# Mutations at the interface of a minibinder with a DUF6794 domain-containing protein

The target is a DUF6794 domain-containing protein from Rheinheimera pacifica.

Target sequence: MNKVSMLVLAVFLSISMQAFGNAEDKSEEKLPQTLEQAVDRIVSNLKEDDKSTVKNTPFNNLIQYHHGWGTGIRNSFGLWGRNKELTVSICGPDECHPDDASMEIIYGVWNKLNGNDTRYKPNTEQP

Starting binder sequence: MTQEEYYELSRIERKLSAGNFTEEELEKYREYIKYFEKIGNPINYKTMKSLLKIYEEEFKERNQ

The two are predicted to dock like this:
Amino acid sequence: MNKVSMLVLAVFLSISMQAFGNAEDKSEEKLPQTLEQAVDRIVSNLKEDDKSTVKNTPFNNLIQYHHGWGTGIRNSFGLWGRNKELTVSICGPDECHPDDASMEIIYGVWNKLNGNDTRYKPNTEQP
Amino acid sequence: MTQEEYYELSRIERKLSAGNFTEEELEKYREYIKYFEKIGNPINYKTMKSLLKIYEEEFKERNQ
């Protein structure tokens, strides 16, 4: 298990840089330790077309990124235990499930692309 | 995507990430990749295609 997780992490970081269009070799970069660092890392690596896609996704549809992209985030940022500092930054000292932590990162990316505060959530109950 | 499909894919991806998956789960993952291509989710599509290459190599080695 650990060997597979380490291989997935290493290859995913390299592939994610290519898939997200960042031309620099960032496969050996230190893992982000705060929500803001994770969000900034992703935004700096997204291609402009992908930024547009995320930015224009309605907030209530962001859950569609939980798979695929979200799985990559959970594995590459060490949310399954290797990066407790990041999990604590996102969720506090009580932590949270990696699924929830990765969605907070995705929400943060969406917020940054839309000029909002990182943790902003549109009110779905409001008129 | 239906809530049932959402849950199925979550379970499959967890097993794929853990290296504890069947050939049927790998084939179902390929079907979800086609789904994301069809609906126009290029971020999931590209990410999942990249991950698929890793999972396919692991499966091939395990069954050799």
């Amino acid at each position: 298990m650990n060997k597979v997780s380490m291989l997935v992490l290493a290859v995913f970081l390299s592939i994610s840089m290519q898939a997200f269009g960042n031309a620099e070799d960032k496969s050996e970069e230190k893992l982000p330790q705060t929500l803001e660092q994770a969000v900034d890392r992703i935004v700096s690596n997204l291609k402009e077309d992908d930024k547009s896609t995320v930015k224009n996704t309605p907030f209530n549809n962001l859950i569609q990124y939980h798979h695929g992209w979200g799985t990559g985030i959970r594995n590459s940022f060490g949310l399954w235990g290797r990066n407790k500092e990041l999990t604590v930054s996102i969720c506090g000292p009580d932590e949270c499930h990696p699924d929830d932590a990765s969605m907070e990162i995705i929400y943060g990316v969406w917020n940054k692309l839309n000029g909002n505060d990182t943790r902003y959530k549109p009110n779905t109950e409001q008129p | 995507m239906t809530q049932e499909e959402y849950y199925e894919l979550s379970r499959i991806e967890r097993k794929l990430s853990a290296g504890n998956f069947t050939e049927e789960e790998l084939e179902k993952y390929r079907e979800y990749i086609k789904y994301f291509e069809k609906i126009g989710n290029p971020i999931n599509y590209k990410t999942m295609k990249s991950l698929l290459k890793i999972y396919e190599e692991e499966f091939k080695e395990r069954n050799q």

All structures and outcomes described here are computed predictions rather than measurements, and real binding may differ.

## Helix 1 and the loop before helix 3

The first variant has aspartate in place of Ser10, a residue in binder helix 1 that hydrogen-bonds to target His67. With this mutation, predicted binding comes out stronger than for the starting design. Asp10 hydrogen-bonds to both target His66 and His67, and the fit of a carboxylate to these histidines probably outweighs repulsion from nearby target Asp99. This variant becomes the baseline, the best design so far and the one to which mutations are applied.

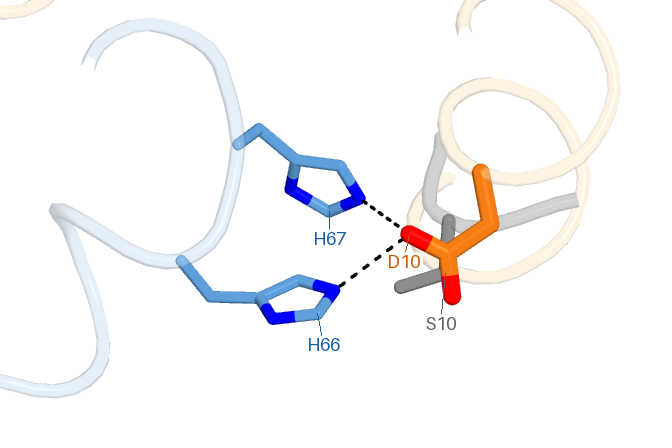
Aspartate (orange) in place of binder Ser10 (gray), with target His66 and His67 (blue). Dashes in these pictures mark polar contacts in a single prediction; a bond that most other predictions lack is treated as absent in the text.

Next comes glutamine in place of Asn41, a binder loop residue that hydrogen-bonds to target Gln64 and rests against Tyr65. With this mutation applied, binding is predicted to be greatly reduced. Gln41 still bonds to Gln64 but leaves Tyr65, and binder Pro42 loses contact with target Thr53. The extra methylene may prevent the loop from seating closely.

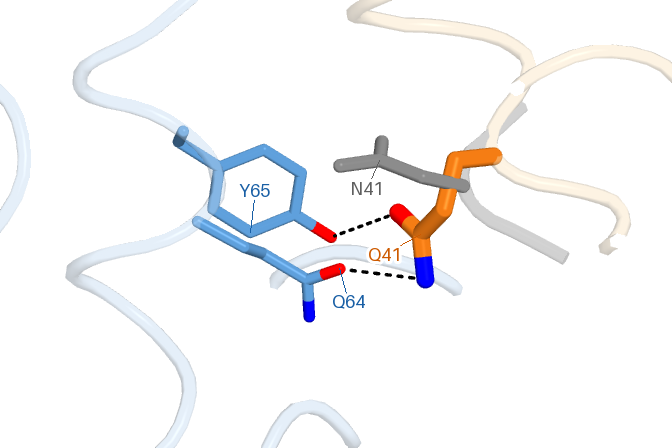
Glutamine in place of binder Asn41, with target Gln64 and Tyr65.

Binder Glu13, in helix 1, lies against target His67 and Thr71 and hydrogen-bonds to Thr71 and the Gly68 backbone. Aspartate in place of Glu13 makes for a much worse predicted binder. Asp13 retains only the Thr71 contacts, and among other changes binder Asn44 loses its bond to the target His67 backbone. The charge is the same, so shorter reach is the likely cause.

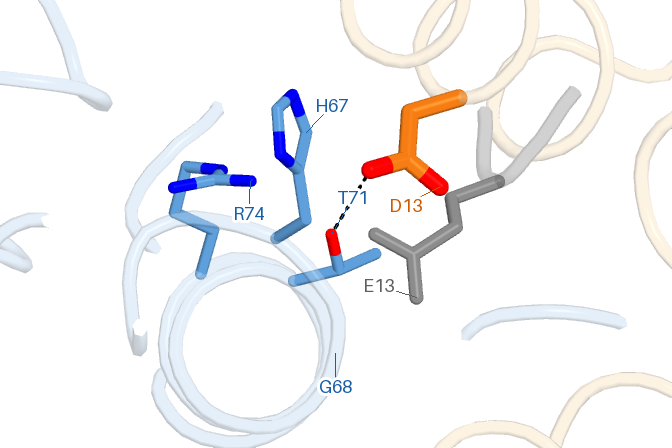
Aspartate in place of binder Glu13, with target His67, Gly68, Thr71 and Arg74.

Lysine in place of Glu13 reverses the binder's charge beside target His67, Gly68 and Thr71. The computed binding call is a large loss. The variant cannot be placed reliably on the target, so its contacts are unknown. A lysine ammonium group cannot accept hydrogen bonds, which may be what this site requires.

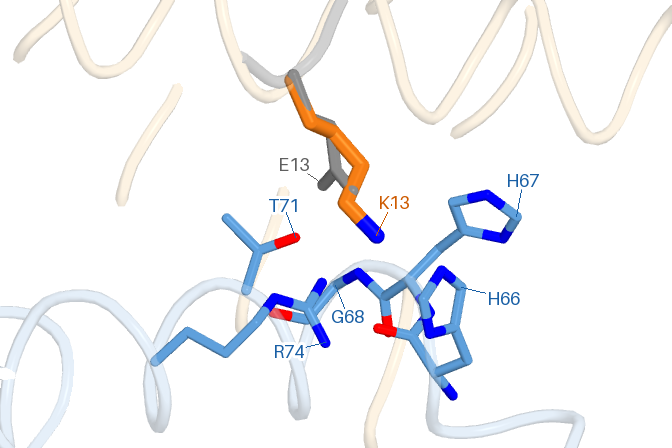
Lysine in place of binder Glu13, overlaid on the baseline pose, with target His66, His67, Gly68, Thr71 and Arg74.

In the binder loop, glycine in place of Asn41 removes the side chain that meets target Gln64 and Tyr65. With this mutation, modelled binding comes out far weaker than for the baseline. No dependable arrangement of the complex emerges. Loss of the amide and greater loop flexibility could both contribute.

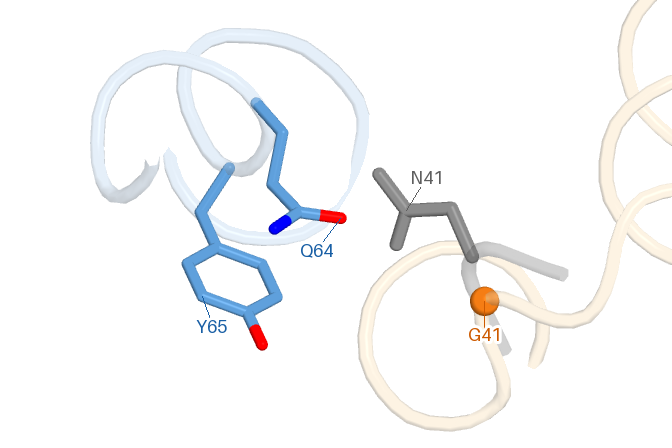
Glycine in place of binder Asn41, with target Gln64 and Tyr65.

Binder Leu9, in helix 1, leans on target His67. With proline in place of Leu9, binding is expected to be sharply reduced. Pro9 still touches His67, but the binder shifts on the target. Proline lacks the backbone NH that sustains a helix, so it probably distorts the segment carrying binder Asp10 and Glu13.

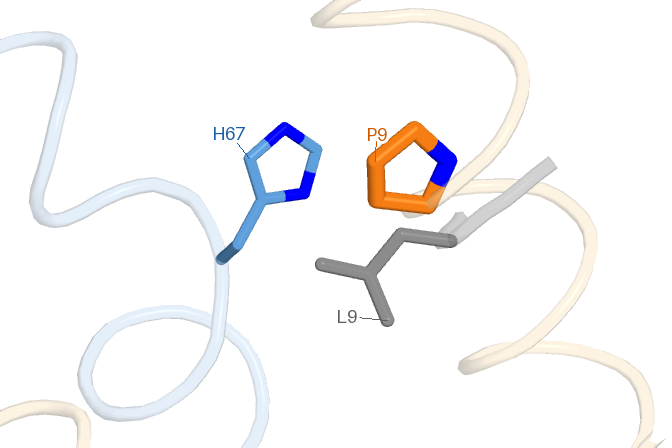
Proline in place of binder Leu9, with target His67.

## Helix 3 near target Gly68

Binder Met48 sits against target Gly68. Phenylalanine in place of Met48 makes for a far poorer binder in the prediction. Its position on the target is uncertain. Glycine allows a close approach to the target backbone, and a rigid ring may not fit where flexible methionine does.

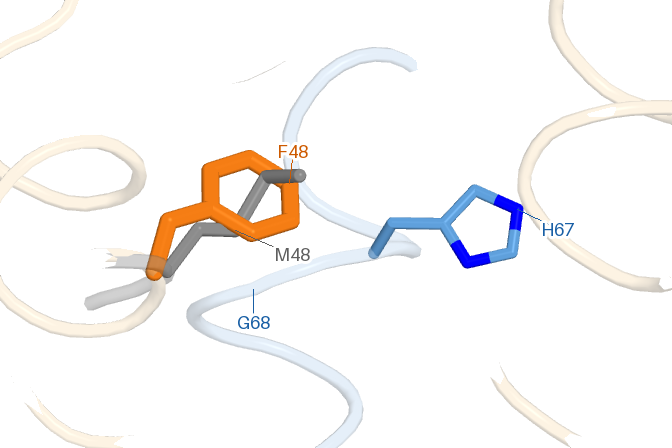
Phenylalanine in place of binder Met48, with target His67 and Gly68.

Binder Asn44 contacts target Tyr65 and hydrogen-bonds to the backbone of target Gln64, His67 and Trp69. The predicted binding call for aspartate in place of Asn44 is a heavy loss. The modelled complex is too uncertain for contacts to be assigned. Asparagine both donates and accepts hydrogen bonds, whereas the similarly shaped aspartate only accepts them, and so would probably face backbone carbonyls with an unsatisfied negative charge.

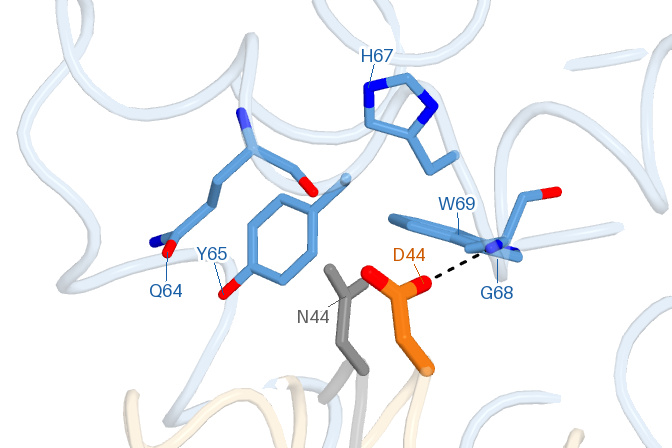
Aspartate in place of binder Asn44, with target Gln64, Tyr65, His67, Gly68 and Trp69.

## The start of helix 1, the loop and distal helix 3

In the baseline, binder Tyr6 lies against target His66 and His67, with a hydrogen bond to the former and a backbone hydrogen bond to the latter. With tryptophan in place of Tyr6, predicted binding comes out stronger than for the baseline. Trp6 gives up the His66 hydrogen bond, keeps the other contacts and reaches target Ile63, while binder Lys46 gains a salt bridge to target Asp49. The larger indole probably covers this patch more fully. The baseline now carries Trp6 and Asp10.

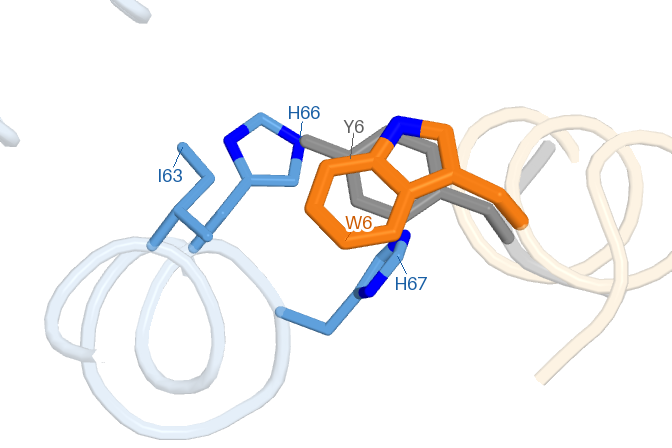
Tryptophan in place of binder Tyr6, with target Ile63, His66 and His67.

Glutamine in place of Asn41 recurs on this baseline, where the binder's asparagine still engages target Gln64 and Tyr65. With the mutation applied, computed binding is reduced. Gln41 again keeps Gln64 and loses Tyr65. Binder Phe36 gains contact with target His67, but binder Asn44 loses its bond to that residue's backbone, and the salt bridge to target Asp49 disappears. The longer amide appears to fit poorly in both backgrounds.

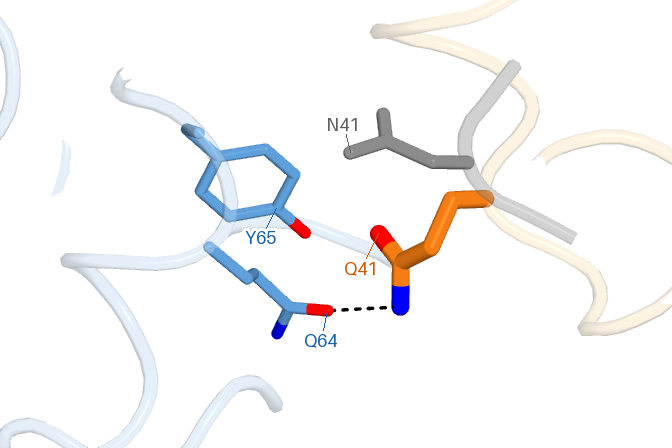
Glutamine in place of binder Asn41, beside target Gln64 and Tyr65.

Binder Trp6 spans target Ile63, His66 and His67. Isoleucine in place of Trp6 makes for a much worse modelled binder. Of those partners, Ile6 reaches only His67. Hydrophobic character alone seems insufficient, since a compact, branched side chain cannot cover the same surface as a broad ring.

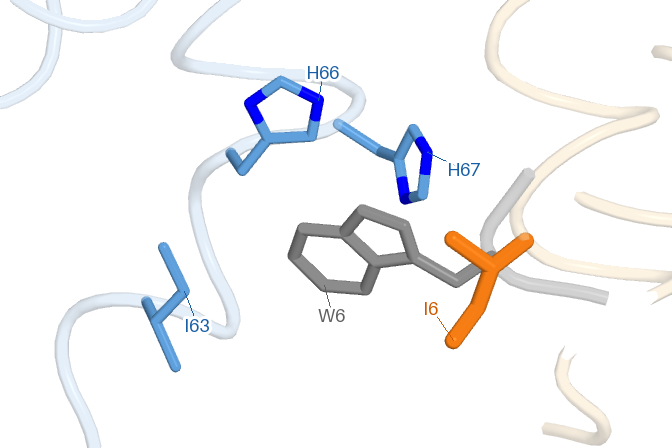
Isoleucine in place of binder Trp6, with target Ile63, His66 and His67.

Binder Ile54, in helix 3, touches target Val8 and Val11 in the starting design but has no consistent partner in the baseline. The computed binding call for phenylalanine in place of Ile54 is essentially no change. Phe54 meets target Val8, a contact that apparently adds little, and the baseline keeps isoleucine.

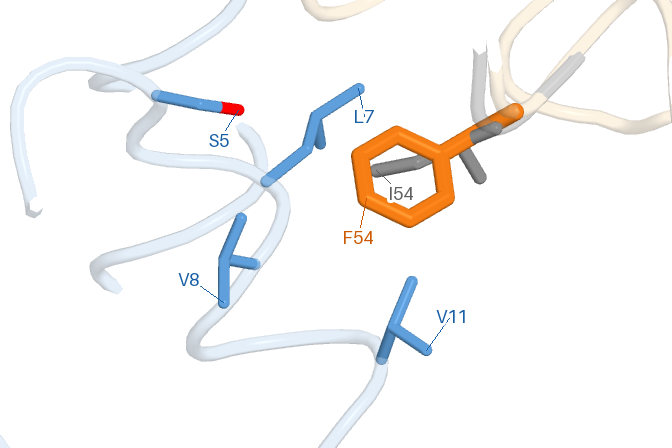
Phenylalanine in place of binder Ile54, with target Ser5, Leu7, Val8 and Val11.

Threonine in place of Trp6 puts a small polar side chain where the binder's indole meets target Ile63, His66 and His67. With this mutation, predicted binding comes out weaker than for the baseline. Thr6 only grazes His67, and binder Lys46 loses its salt bridge to target Asp49. Reduced coverage is again the likely reason, although the contacts do not explain why threonine costs less than isoleucine.

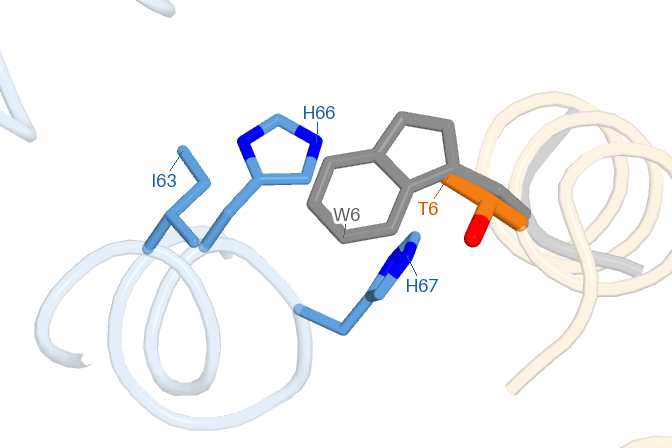
Threonine in place of binder Trp6, with target Ile63, His66 and His67.

## Helix 1 near target Thr71, Asn75 and Trp80

Tyrosine in place of Glu13 exchanges the binder carboxylate that engages target His67, Gly68 and Thr71 for a phenol. With this mutation applied, binding is predicted to be greatly reduced. No well-defined binding mode results. The ring is probably too bulky and too different in geometry to reproduce the hydrogen bonds of glutamate.

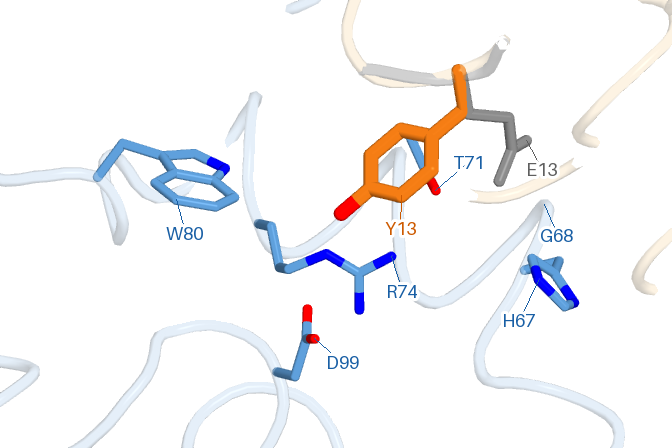
Tyrosine in place of binder Glu13, overlaid on the baseline pose, with target His67, Gly68, Thr71, Arg74, Trp80 and Asp99.

Binder Arg14 rests on target Trp80 and forms a salt bridge with target Asp99. Lysine in place of Arg14 makes for a better predicted binder. Lys14 preserves both interactions. Elsewhere, binder Phe36 gains contact with target His67, while binder Trp6 loses its backbone hydrogen bond to His67 and the salt bridge to target Asp49 is lost. These changes do not clearly explain the gain, though the smaller charged group may fit more easily. Lys14 joins Trp6 and Asp10 in the baseline.

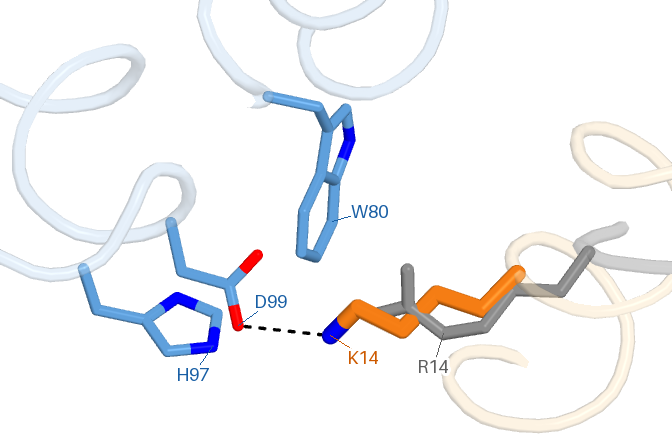
Lysine in place of binder Arg14, with target Trp80, His97 and Asp99.

Binder Ser17 hydrogen-bonds to target Asn75. The modelled binding call for valine in place of Ser17 is a loss. Val17 touches Asn75 without bonding to it, and the binder moves, so that its Glu13 no longer lies closely against target Thr71 and its Asn44 loses the bond to the target His67 backbone. The missing hydroxyl and added bulk may together disturb the fit.

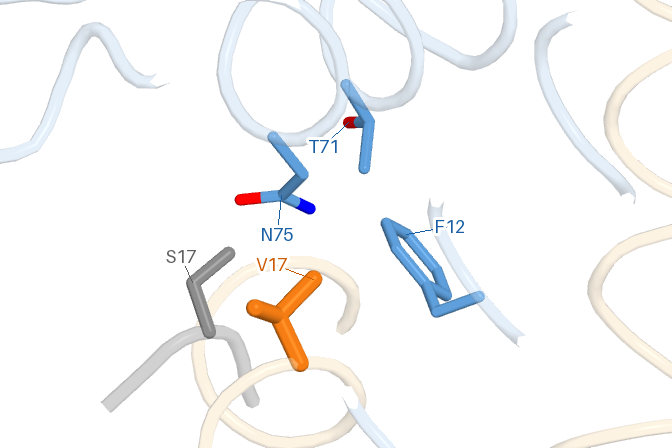
Valine in place of binder Ser17, with target Phe12, Thr71 and Asn75.

## The whole interface

The best design overall has tryptophan in place of Tyr6, aspartate in place of Ser10 and lysine in place of Arg14. It is predicted to bind far better than the starting design, and its interface is modelled with confidence.

Final binder sequence: MTQEEWYELDRIEKKLSAGNFTEEELEKYREYIKYFEKIGNPINYKTMKSLLKIYEEEFKERNQ

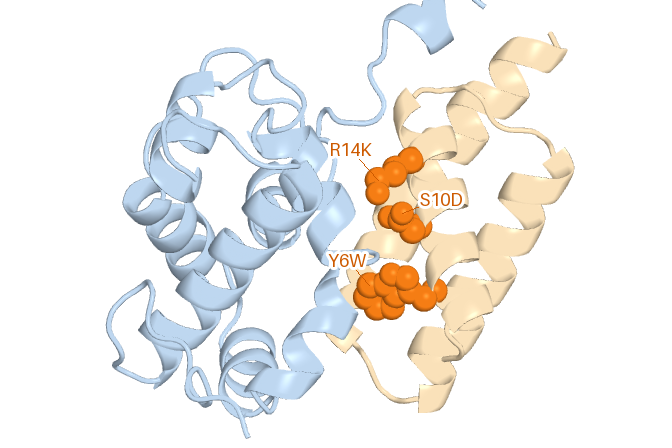
The final complex, with the target in pale blue, the binder in pale orange and the side chains that differ from the start as orange spheres.

The predictions favor a binder that holds the target segment from Ile63 to Thr71 with both helix 1 and helix 3. In helix 1, they favor a broad aromatic side chain at position 6, with tryptophan the best of those tried, and aspartate at position 10 beside the target histidines. Glutamate at position 13 appears to supply both the reach and the hydrogen-bond acceptors for target Gly68 and Thr71. Lysine is preferred to arginine at position 14, facing target Trp80 and Asp99, and serine to valine at position 17, facing target Asn75.

In the binder's loop and helix 3, the predictions favor short, neutral amides at Asn41 and Asn44 and methionine at position 48, while position 54 accepts either isoleucine or phenylalanine. Binder Ile43 nestles among target Asp50, Thr53, Val54, Tyr65 and Trp69, and binder Lys46 pairs with target Asp50, but no variant tests either position. The binder changes predicted to be worth avoiding are smaller nonaromatic residues at position 6, proline at 9, a shorter, positive or aromatic side chain at 13, valine at 17, a longer or absent side chain at 41, a carboxylate at 44 and a bulky ring at 48.